Fitting a nanobody around a tyrosine on a PH domain-containing protein

A tyrosine, with its broad aromatic ring and polar tip, was the most distinctive residue of the site studied here, on a PH domain-containing protein from Priestia koreensis. It lay on a helix beside small alanines, close to strands bearing a proline, an isoleucine, a glutamate and another tyrosine. The binder was a nanobody of 113 residues. All structures and outcomes described here were computed, and none was tested by experiment.

Target sequence: MTTKSTGVQAVLAYLQQNETILASTECYRVQYHLTAEAPYQGVLVATETKLIFYSDFLGNPQIEEFPYEKISKTRVHKNWLVKGKKLIVNHEGEQVQIKGFLDSGIDQIISILRNKTPFSETKQRKASIKK

Starting nanobody: DVQLQASGGGSVQAGGSLRLSCVASQNVSSFIILGWYRQVPGSQRERVALIFGSIIKYAGSVEGRFTISRDNAKNSIYLQMNNLKPEDSAVYYCRAFRDEQYWGQGTQVTVSS

A model of the two together, with the target as the first chain:
């Protein structure tokens, strides 16, 4: 079963005519305010203009759009102990947390977000050279 | 195989209404995406309305005037088009997606001023 392939195809079917997918990764969306929480498994997709999270839990497909122009802050936290990354996106006053990335597509998505949104990283400092 | 049969097009004066229907050969509740698109000659198809799970989206140019709906008992989806304008003239196509995309054959809508 190819959960990423299925999610990417659903997002492609959702997108308008000339929109293209630049990068994608399987991941989990974290919610702050759930009394019986499980992380939402899904696919994070980056296009030219927006970030999209698709999930299909028990036959209930959901899609969330985060246009880059409405993202006030993007942060990436790296934790060397758990070999993981956490992506934090502030969108229209809501903090969206995404983690548990299952492939290297997250690195491409981070590169896109660095170029298209207000962006900061954690303590592993590589000085960004602005062009 | 999935077959979609679109109907309900026609000619109407500006300000008028039409209701498009699309009958599917399979249960419409089995699809992730149901929608209506339109195309004028020489242009790409554009999305008019879409149902994605519980989400409904409209093109800005039709919002407030068009309503997409479905009737699972009749395996049908509909597009109610009110306050029609000459700019709405096009061939209208219904669409369904589950694991691949399915398109209806289209129905012509012509709005005269």
């Amino acid at each position: 079963m190819t959960t990423k392939s299925t999610g990417v195809q659903a997002v492609l079917a959702y997108l308008q005519q000339n929109e293209t997918i630049l990068a994608s990764t399987e991941c989990y969306r974290v919610q702050y305010h759930l009394t019986a929480e499980a992380p939402y498994q899904g696919v994070l997709v980056a296009t030219e203009t927006k970030l999209i999270f698709y999930s299909d839990f028990l036959g209930n497909p959901q899609i969330e759009e985060f246009p880059y122009e409405k993202i006030s802050k993007t942060r990436v936290h790296k934790n060397w102990l758990v070999k993981g990354k956490k992506l934090i996106v502030n969108h229209e006053g809501e903090q969206v947390q995404i983690k548990g990335f299952l492939d290297s597509g997250i690195d491409q998505i981070i590169s896109i977000l660095r170029n298209k949104t207000p962006f900061s990283e954690t303590k592993q400092r590589k000085a960004s050279i602005k062009k | 195989d999935v077959q979609l049969q679109a109907s309900g097009g026609g000619s109407v004066q500006a300000g008028g209404s039409l209701r498009l229907s699309c009958v599917a050969s399979q249960n419409v509740s089995s699809f992730i995406i149901l929608g209506w698109y339109r195309q004028v000659p020489g242009s790409q198809r554009e999305r008019v309305a879409l149902i994605f799970g519980s989400i409904i989206k409209y093109a800005g140019s039709v919002e407030g005037r068009f309503t997409i709906s479905r009737d699972n008992a009749k395996n049908s989806i509909y597009l109610q088009m009110n306050n029609l304008k000459p700019e709405d003239s096009a061939v209208y196509y219904c669409r369904a997606f589950r694991d691949e995309q399915y398109w209806g054959q289209g129905t012509q809508v012509t709005v005269s001023s």

Residues are numbered sequentially along each chain, without an antibody numbering scheme. In the starting model, the target's Tyr14 was surrounded by the nanobody's Ile33, Leu50 and Lys57, and its backbone was hydrogen-bonded to the nanobody's Arg47. The CDR3 loop lay against the helix, while CDR2 reached the strand residues. Each variant was made from the template, meaning the best design so far, and compared with it. All mutations were in the nanobody.

Changing lysine 57 to alanine in CDR2 was expected to reduce affinity. The lysine had rested against the target's Tyr14 and formed a salt bridge with its Glu65, using both its hydrocarbon stem and its charged tip. The variant could not be placed on the target with confidence, probably because a methyl group can do neither job.

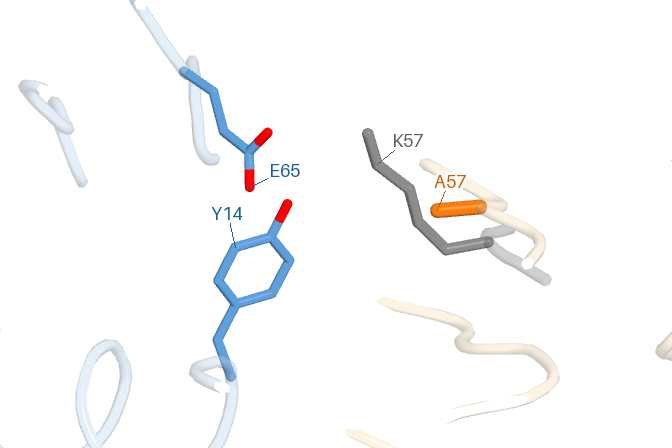
Lysine 57 to alanine near the target's Tyr14 and Glu65, with the old side chain in gray, the new one in orange and target residues in blue. Here and below, any dashes link polar atoms that lie close in one sampled model; the text counts only contacts that most of the models share.

A variant with leucine 50 changed to valine, also in CDR2, scored below the template. Leu50 had packed against the target's Tyr14, and no reliable arrangement emerged with valine. Although equally nonpolar, valine is shorter and branches next to the backbone, so it may have fallen short of the ring.

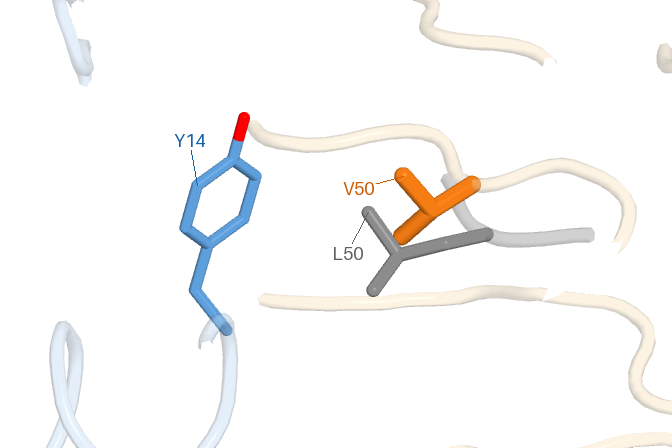
Leucine 50 to valine beside the target's Tyr14.

In CDR3, the mutation of arginine 95 to threonine was computed to be unfavorable. The arginine had lain against the target's Ala13 and hydrogen-bonded to its backbone. The new complex was too uncertain to inspect, but threonine's hydroxyl, on a much shorter side chain, probably could not reach the same partner.

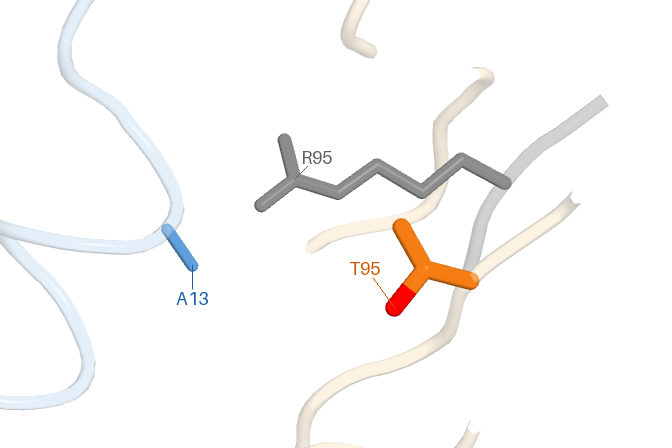
Arginine 95 to threonine beside the target's Ala13.

The next variant combined leucine 50 to phenylalanine with phenylalanine 97 to leucine, and was predicted to bind more weakly. In the template, Leu50 met the target's Tyr14, and Phe97 of CDR3 covered Gln9, Ala10 and Ala13 on the helix. No dependable binding geometry was found. A ring at position 50 might have crowded the tyrosine, or leucine at 97 might have covered too little of the helix; the effects could not be separated.

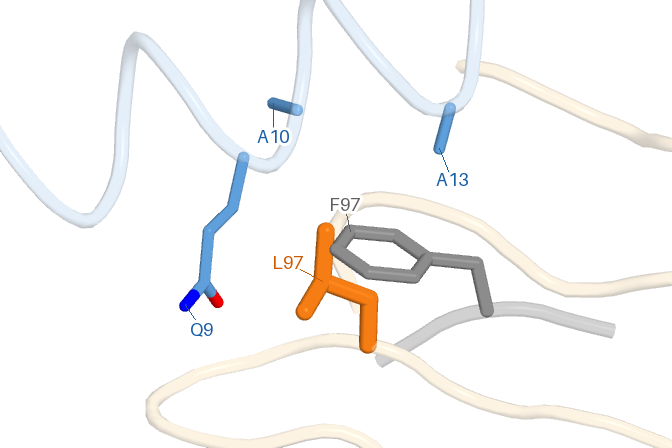
Phenylalanine 97 to leucine near the target's Gln9, Ala10 and Ala13.

Mutating isoleucine 33 to phenylalanine in CDR1 was expected to lower affinity. Ile33 had fitted against the target's Ala13 and Tyr14, and the model could not settle on a placement with the ring present. Since the side chain remained hydrophobic, its greater size or flatter shape was the likely difficulty.

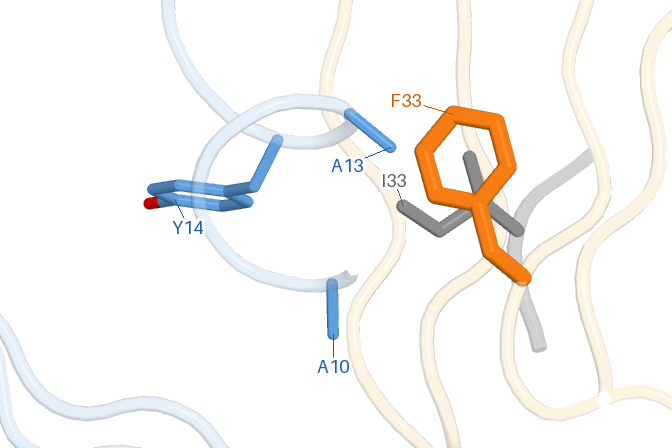
Isoleucine 33 to phenylalanine near the target's Ala10, Ala13 and Tyr14.

Two CDR2 mutations made together, phenylalanine 52 to leucine and serine 54 to isoleucine, scored below the template. Phe52 had spanned the target's Tyr54, Pro61, Gln62 and Ile63, whereas the nanobody's Ser54 had no consistent contact. The variant's position on the target was unresolved, leaving it unclear which change was responsible. The starting design remained the template.

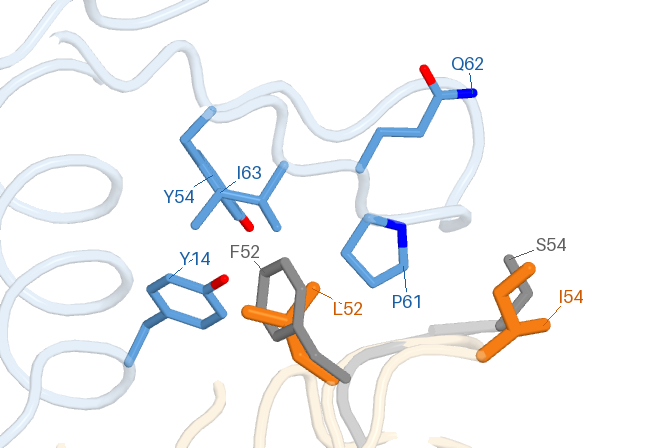
Phenylalanine 52 to leucine and serine 54 to isoleucine near the target's Tyr14, Tyr54, Pro61, Gln62 and Ile63.

With phenylalanine 52 to leucine and glutamine 101 to glutamate, the nanobody was predicted to bind much more tightly. Leu52 kept the contacts with the target's Pro61, Gln62 and Ile63 but met Tyr14 in place of Tyr54, so it linked the strand to the helix. In CDR3, Glu101 only grazed the target's Ala13, where glutamine had made no steady contact. The nanobody's Arg95 stopped packing against that alanine.

A branched aliphatic side chain may have fitted between helix and strand better than a flat ring. Neither mutation was tested alone, however, and the same leucine had scored poorly alongside Ile54, so the gain could only be credited to the pair. Both mutations were carried forward in the new template.

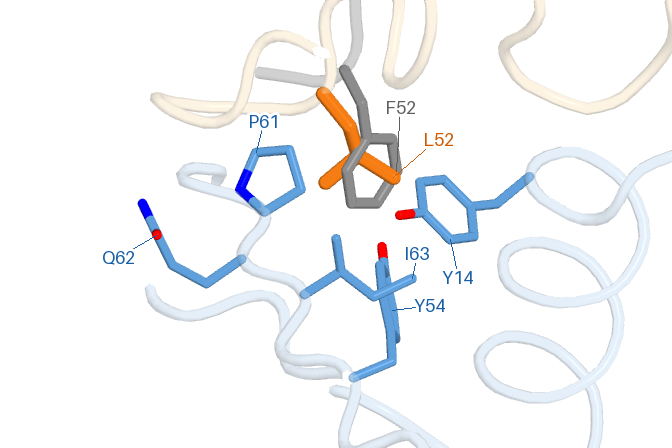
Phenylalanine 52 to leucine among the target's Tyr14, Tyr54, Pro61, Gln62 and Ile63.

Replacement of phenylalanine 97 by glutamine was computed to be strongly unfavorable. The ring had lain across the target's Gln9, Ala10 and Ala13, and without it no convincing complex was obtained. Alanines leave a shallow, nonpolar patch on a helix, which a broad ring presumably covers better than a flexible amide that needs hydrogen-bond partners.

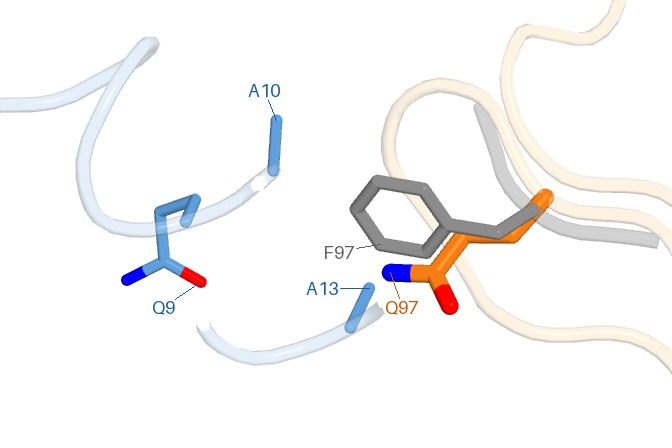
Phenylalanine 97 to glutamine, overlaid on the template's pose, with the target's Gln9, Ala10 and Ala13.

A variant carrying isoleucine 33 to arginine and leucine 52 to valine scored far below the template. Both original residues had touched the target's Tyr14, with Ile33 also meeting Ala13 and Leu52 extending to the strand. The variant had no trustworthy placement. A charge in a nonpolar contact and a shortened link to the strand were both plausible causes.

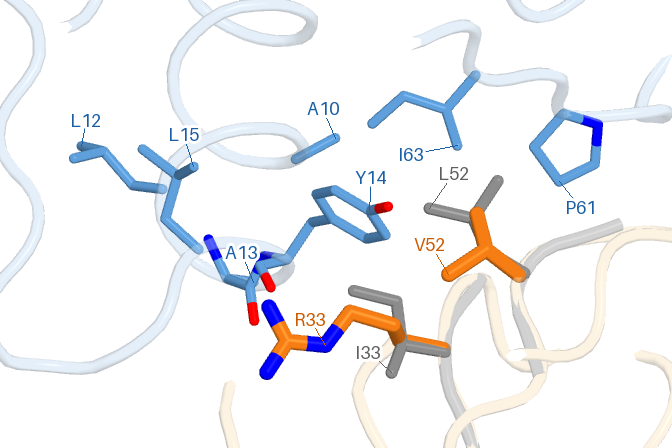
Isoleucine 33 to arginine and leucine 52 to valine, overlaid on the template's pose, near the target's Ala13, Tyr14, Pro61 and Ile63.

Changing leucine 52 to methionine together with serine 54 to leucine was expected to reduce affinity. Met52 kept the target's Tyr14 and Ile63 and reached Ala10 and Tyr54, but gave up Pro61 and Gln62. The nanobody's Leu54 lost the light touch that serine had made on Pro61. The pair may have loosened the hold of CDR2 on this part of the strand, although neither change could be blamed alone.

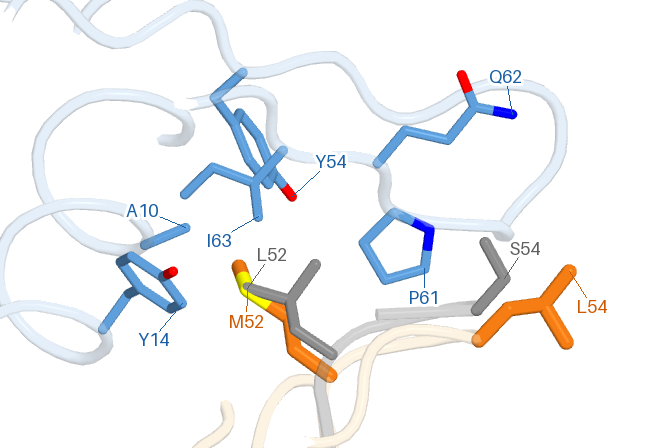
Leucine 52 to methionine and serine 54 to leucine near the target's Ala10, Tyr14, Tyr54, Pro61, Gln62 and Ile63.

The single mutation of serine 54 to proline was computed to be unfavorable. Proline brushed the target's Pro61 just as serine had, and the nanobody's Arg95 even regained its packing on Ala13, so the contacts did not explain the result. One possibility was that this position suits a small polar residue, since the variants with isoleucine and leucine there had also scored lower.

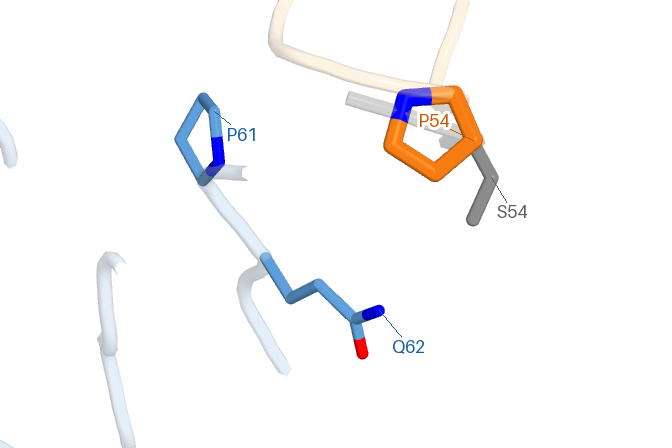
Serine 54 to proline near the target's Pro61 and Gln62.

When leucine 50 was mutated to asparagine, the nanobody was predicted to bind far more weakly. Leucine had supplied a hydrocarbon surface for the target's Tyr14, and the variant could not be positioned reliably. Asparagine is similar in size but polar. Taken with the valine result, this suggested that both reach and nonpolar character mattered here.

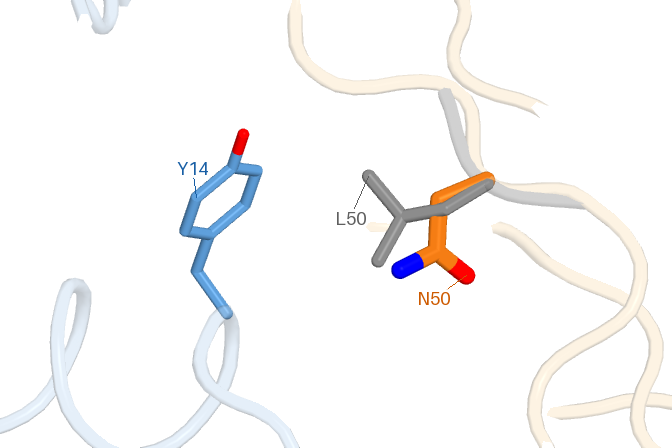
Leucine 50 to asparagine, overlaid on the template's pose, beside the target's Tyr14.

The change of isoleucine 55 to threonine in CDR2 was expected to enhance affinity. Isoleucine had only packed against the target's Ile63, whereas threonine kept that contact and added a hydrogen bond to the backbone of the same residue. Elsewhere, the nanobody's Ile32 gained contact with the target's Tyr54, and Lys57 again lay against Tyr14. Threonine branches as isoleucine does but carries a hydroxyl, which probably suited a strand offering both a nonpolar side chain and an accessible backbone. This variant became the template.

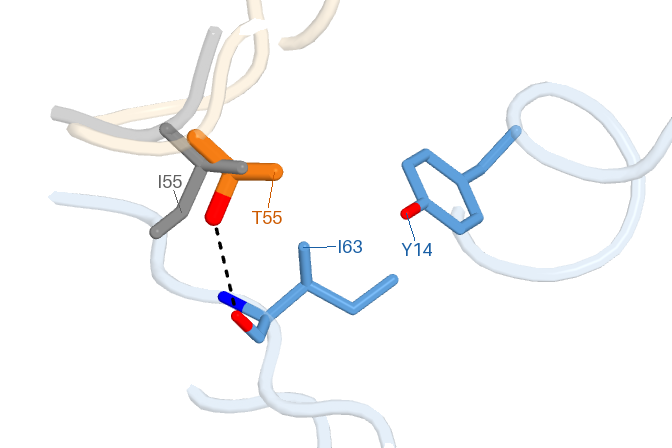
Isoleucine 55 to threonine with the target's Tyr14 and Ile63.

Substituting lysine for isoleucine 33 gave a variant that scored far below the template. The isoleucine had sat against the target's Ala13 and Tyr14, neither of which offers an opposite charge, and no credible complex formed in the model. Phenylalanine, arginine and lysine had all appeared here in lower-scoring variants, suggesting a space best filled by a compact aliphatic group.

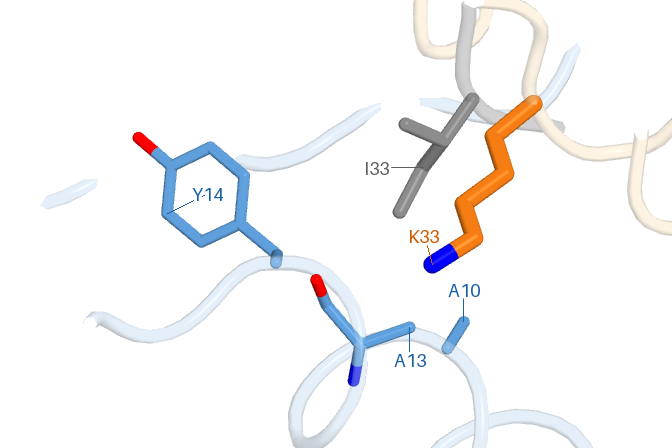
Isoleucine 33 to lysine near the target's Ala10, Ala13 and Tyr14.

In CDR1, isoleucine 32 to leucine was predicted to weaken binding. Ile32 had touched the target's Ala10, Tyr54 and Pro61, and leucine no longer reached Tyr54. The nanobody's Phe97 also lost contact with Gln9 and Ala10. Because the two side chains are isomers, the result pointed to shape: moving a branch may have shifted how the neighboring loop sat on the helix.

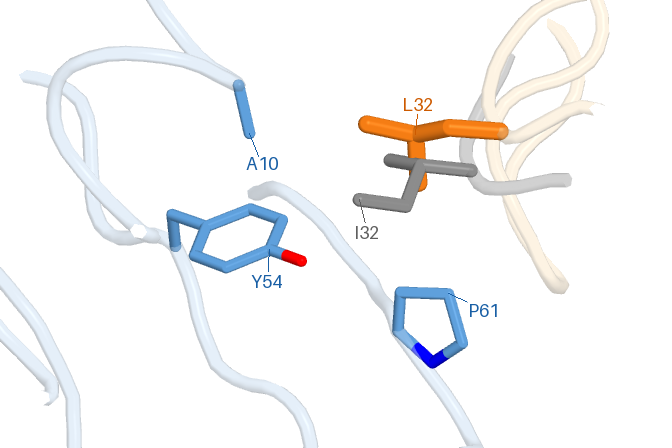
Isoleucine 32 to leucine near the target's Ala10, Tyr54 and Pro61.

The combination of glycine 53 to proline and lysine 57 to aspartate was computed to be highly unfavorable. Gly53 had lightly touched the target's Pro61 and Gln62, while Lys57 had met Tyr14 and paired with Glu65. The variant's placement was left uncertain. Aspartate would be expected to repel the glutamate, and proline might have distorted CDR2, but their separate contributions were unknown.

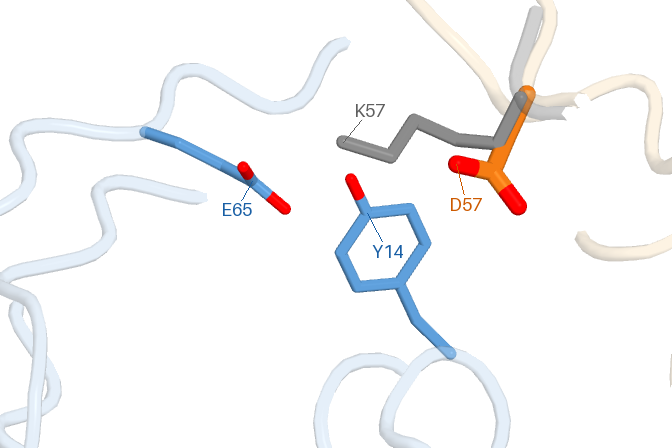
Lysine 57 to aspartate, overlaid on the template's pose, with the target's Tyr14 and Glu65.

The best design overall therefore carried phenylalanine 52 to leucine, isoleucine 55 to threonine and glutamine 101 to glutamate. It was predicted to bind much more tightly than the starting nanobody, although its interface was modelled with only moderate confidence. In that model, Leu52 touched both Tyr14 and Tyr54 of the target, and the nanobody's unchanged Ser54 hydrogen-bonded to the target's Gln62.

Final nanobody: DVQLQASGGGSVQAGGSLRLSCVASQNVSSFIILGWYRQVPGSQRERVALILGSTIKYAGSVEGRFTISRDNAKNSIYLQMNNLKPEDSAVYYCRAFRDEEYWGQGTQVTVSS

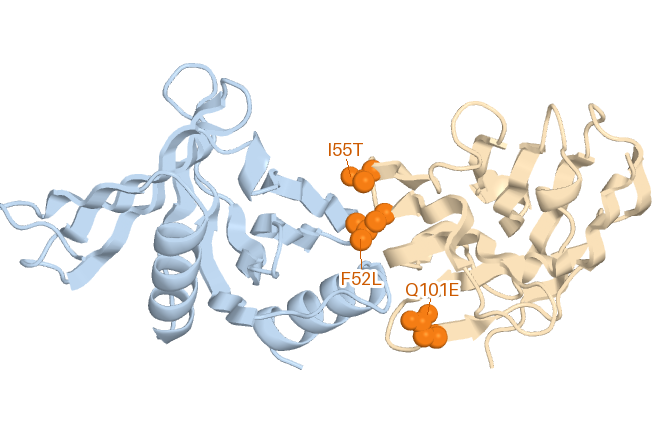
The final complex, with the target in pale blue, the nanobody in pale orange and the side chains that differ from the start as orange spheres.

For this target, the predictions favored close-fitting aliphatic side chains around Tyr14, supplied by the nanobody's Ile33, Leu50 and Leu52, the last of these in company with Glu101. On the helix, they favored a ring at nanobody position 97 over the alanines and a long arginine at 95 reaching the backbone of Ala13. Toward the strands, they favored isoleucine at 32, small hydroxyl-bearing residues at 54 and 55 to meet Gln62 and Ile63, and lysine at 57 to pair with Glu65. Arg47 kept its hydrogen bond to the Tyr14 backbone in the final model but was never varied. The changes to avoid, according to the predictions, were charge or extra bulk at position 33, a shorter or polar side chain at 50, an amide at 97, nonpolar replacements at 54, and loss of the long, positively charged side chains at 57 and 95.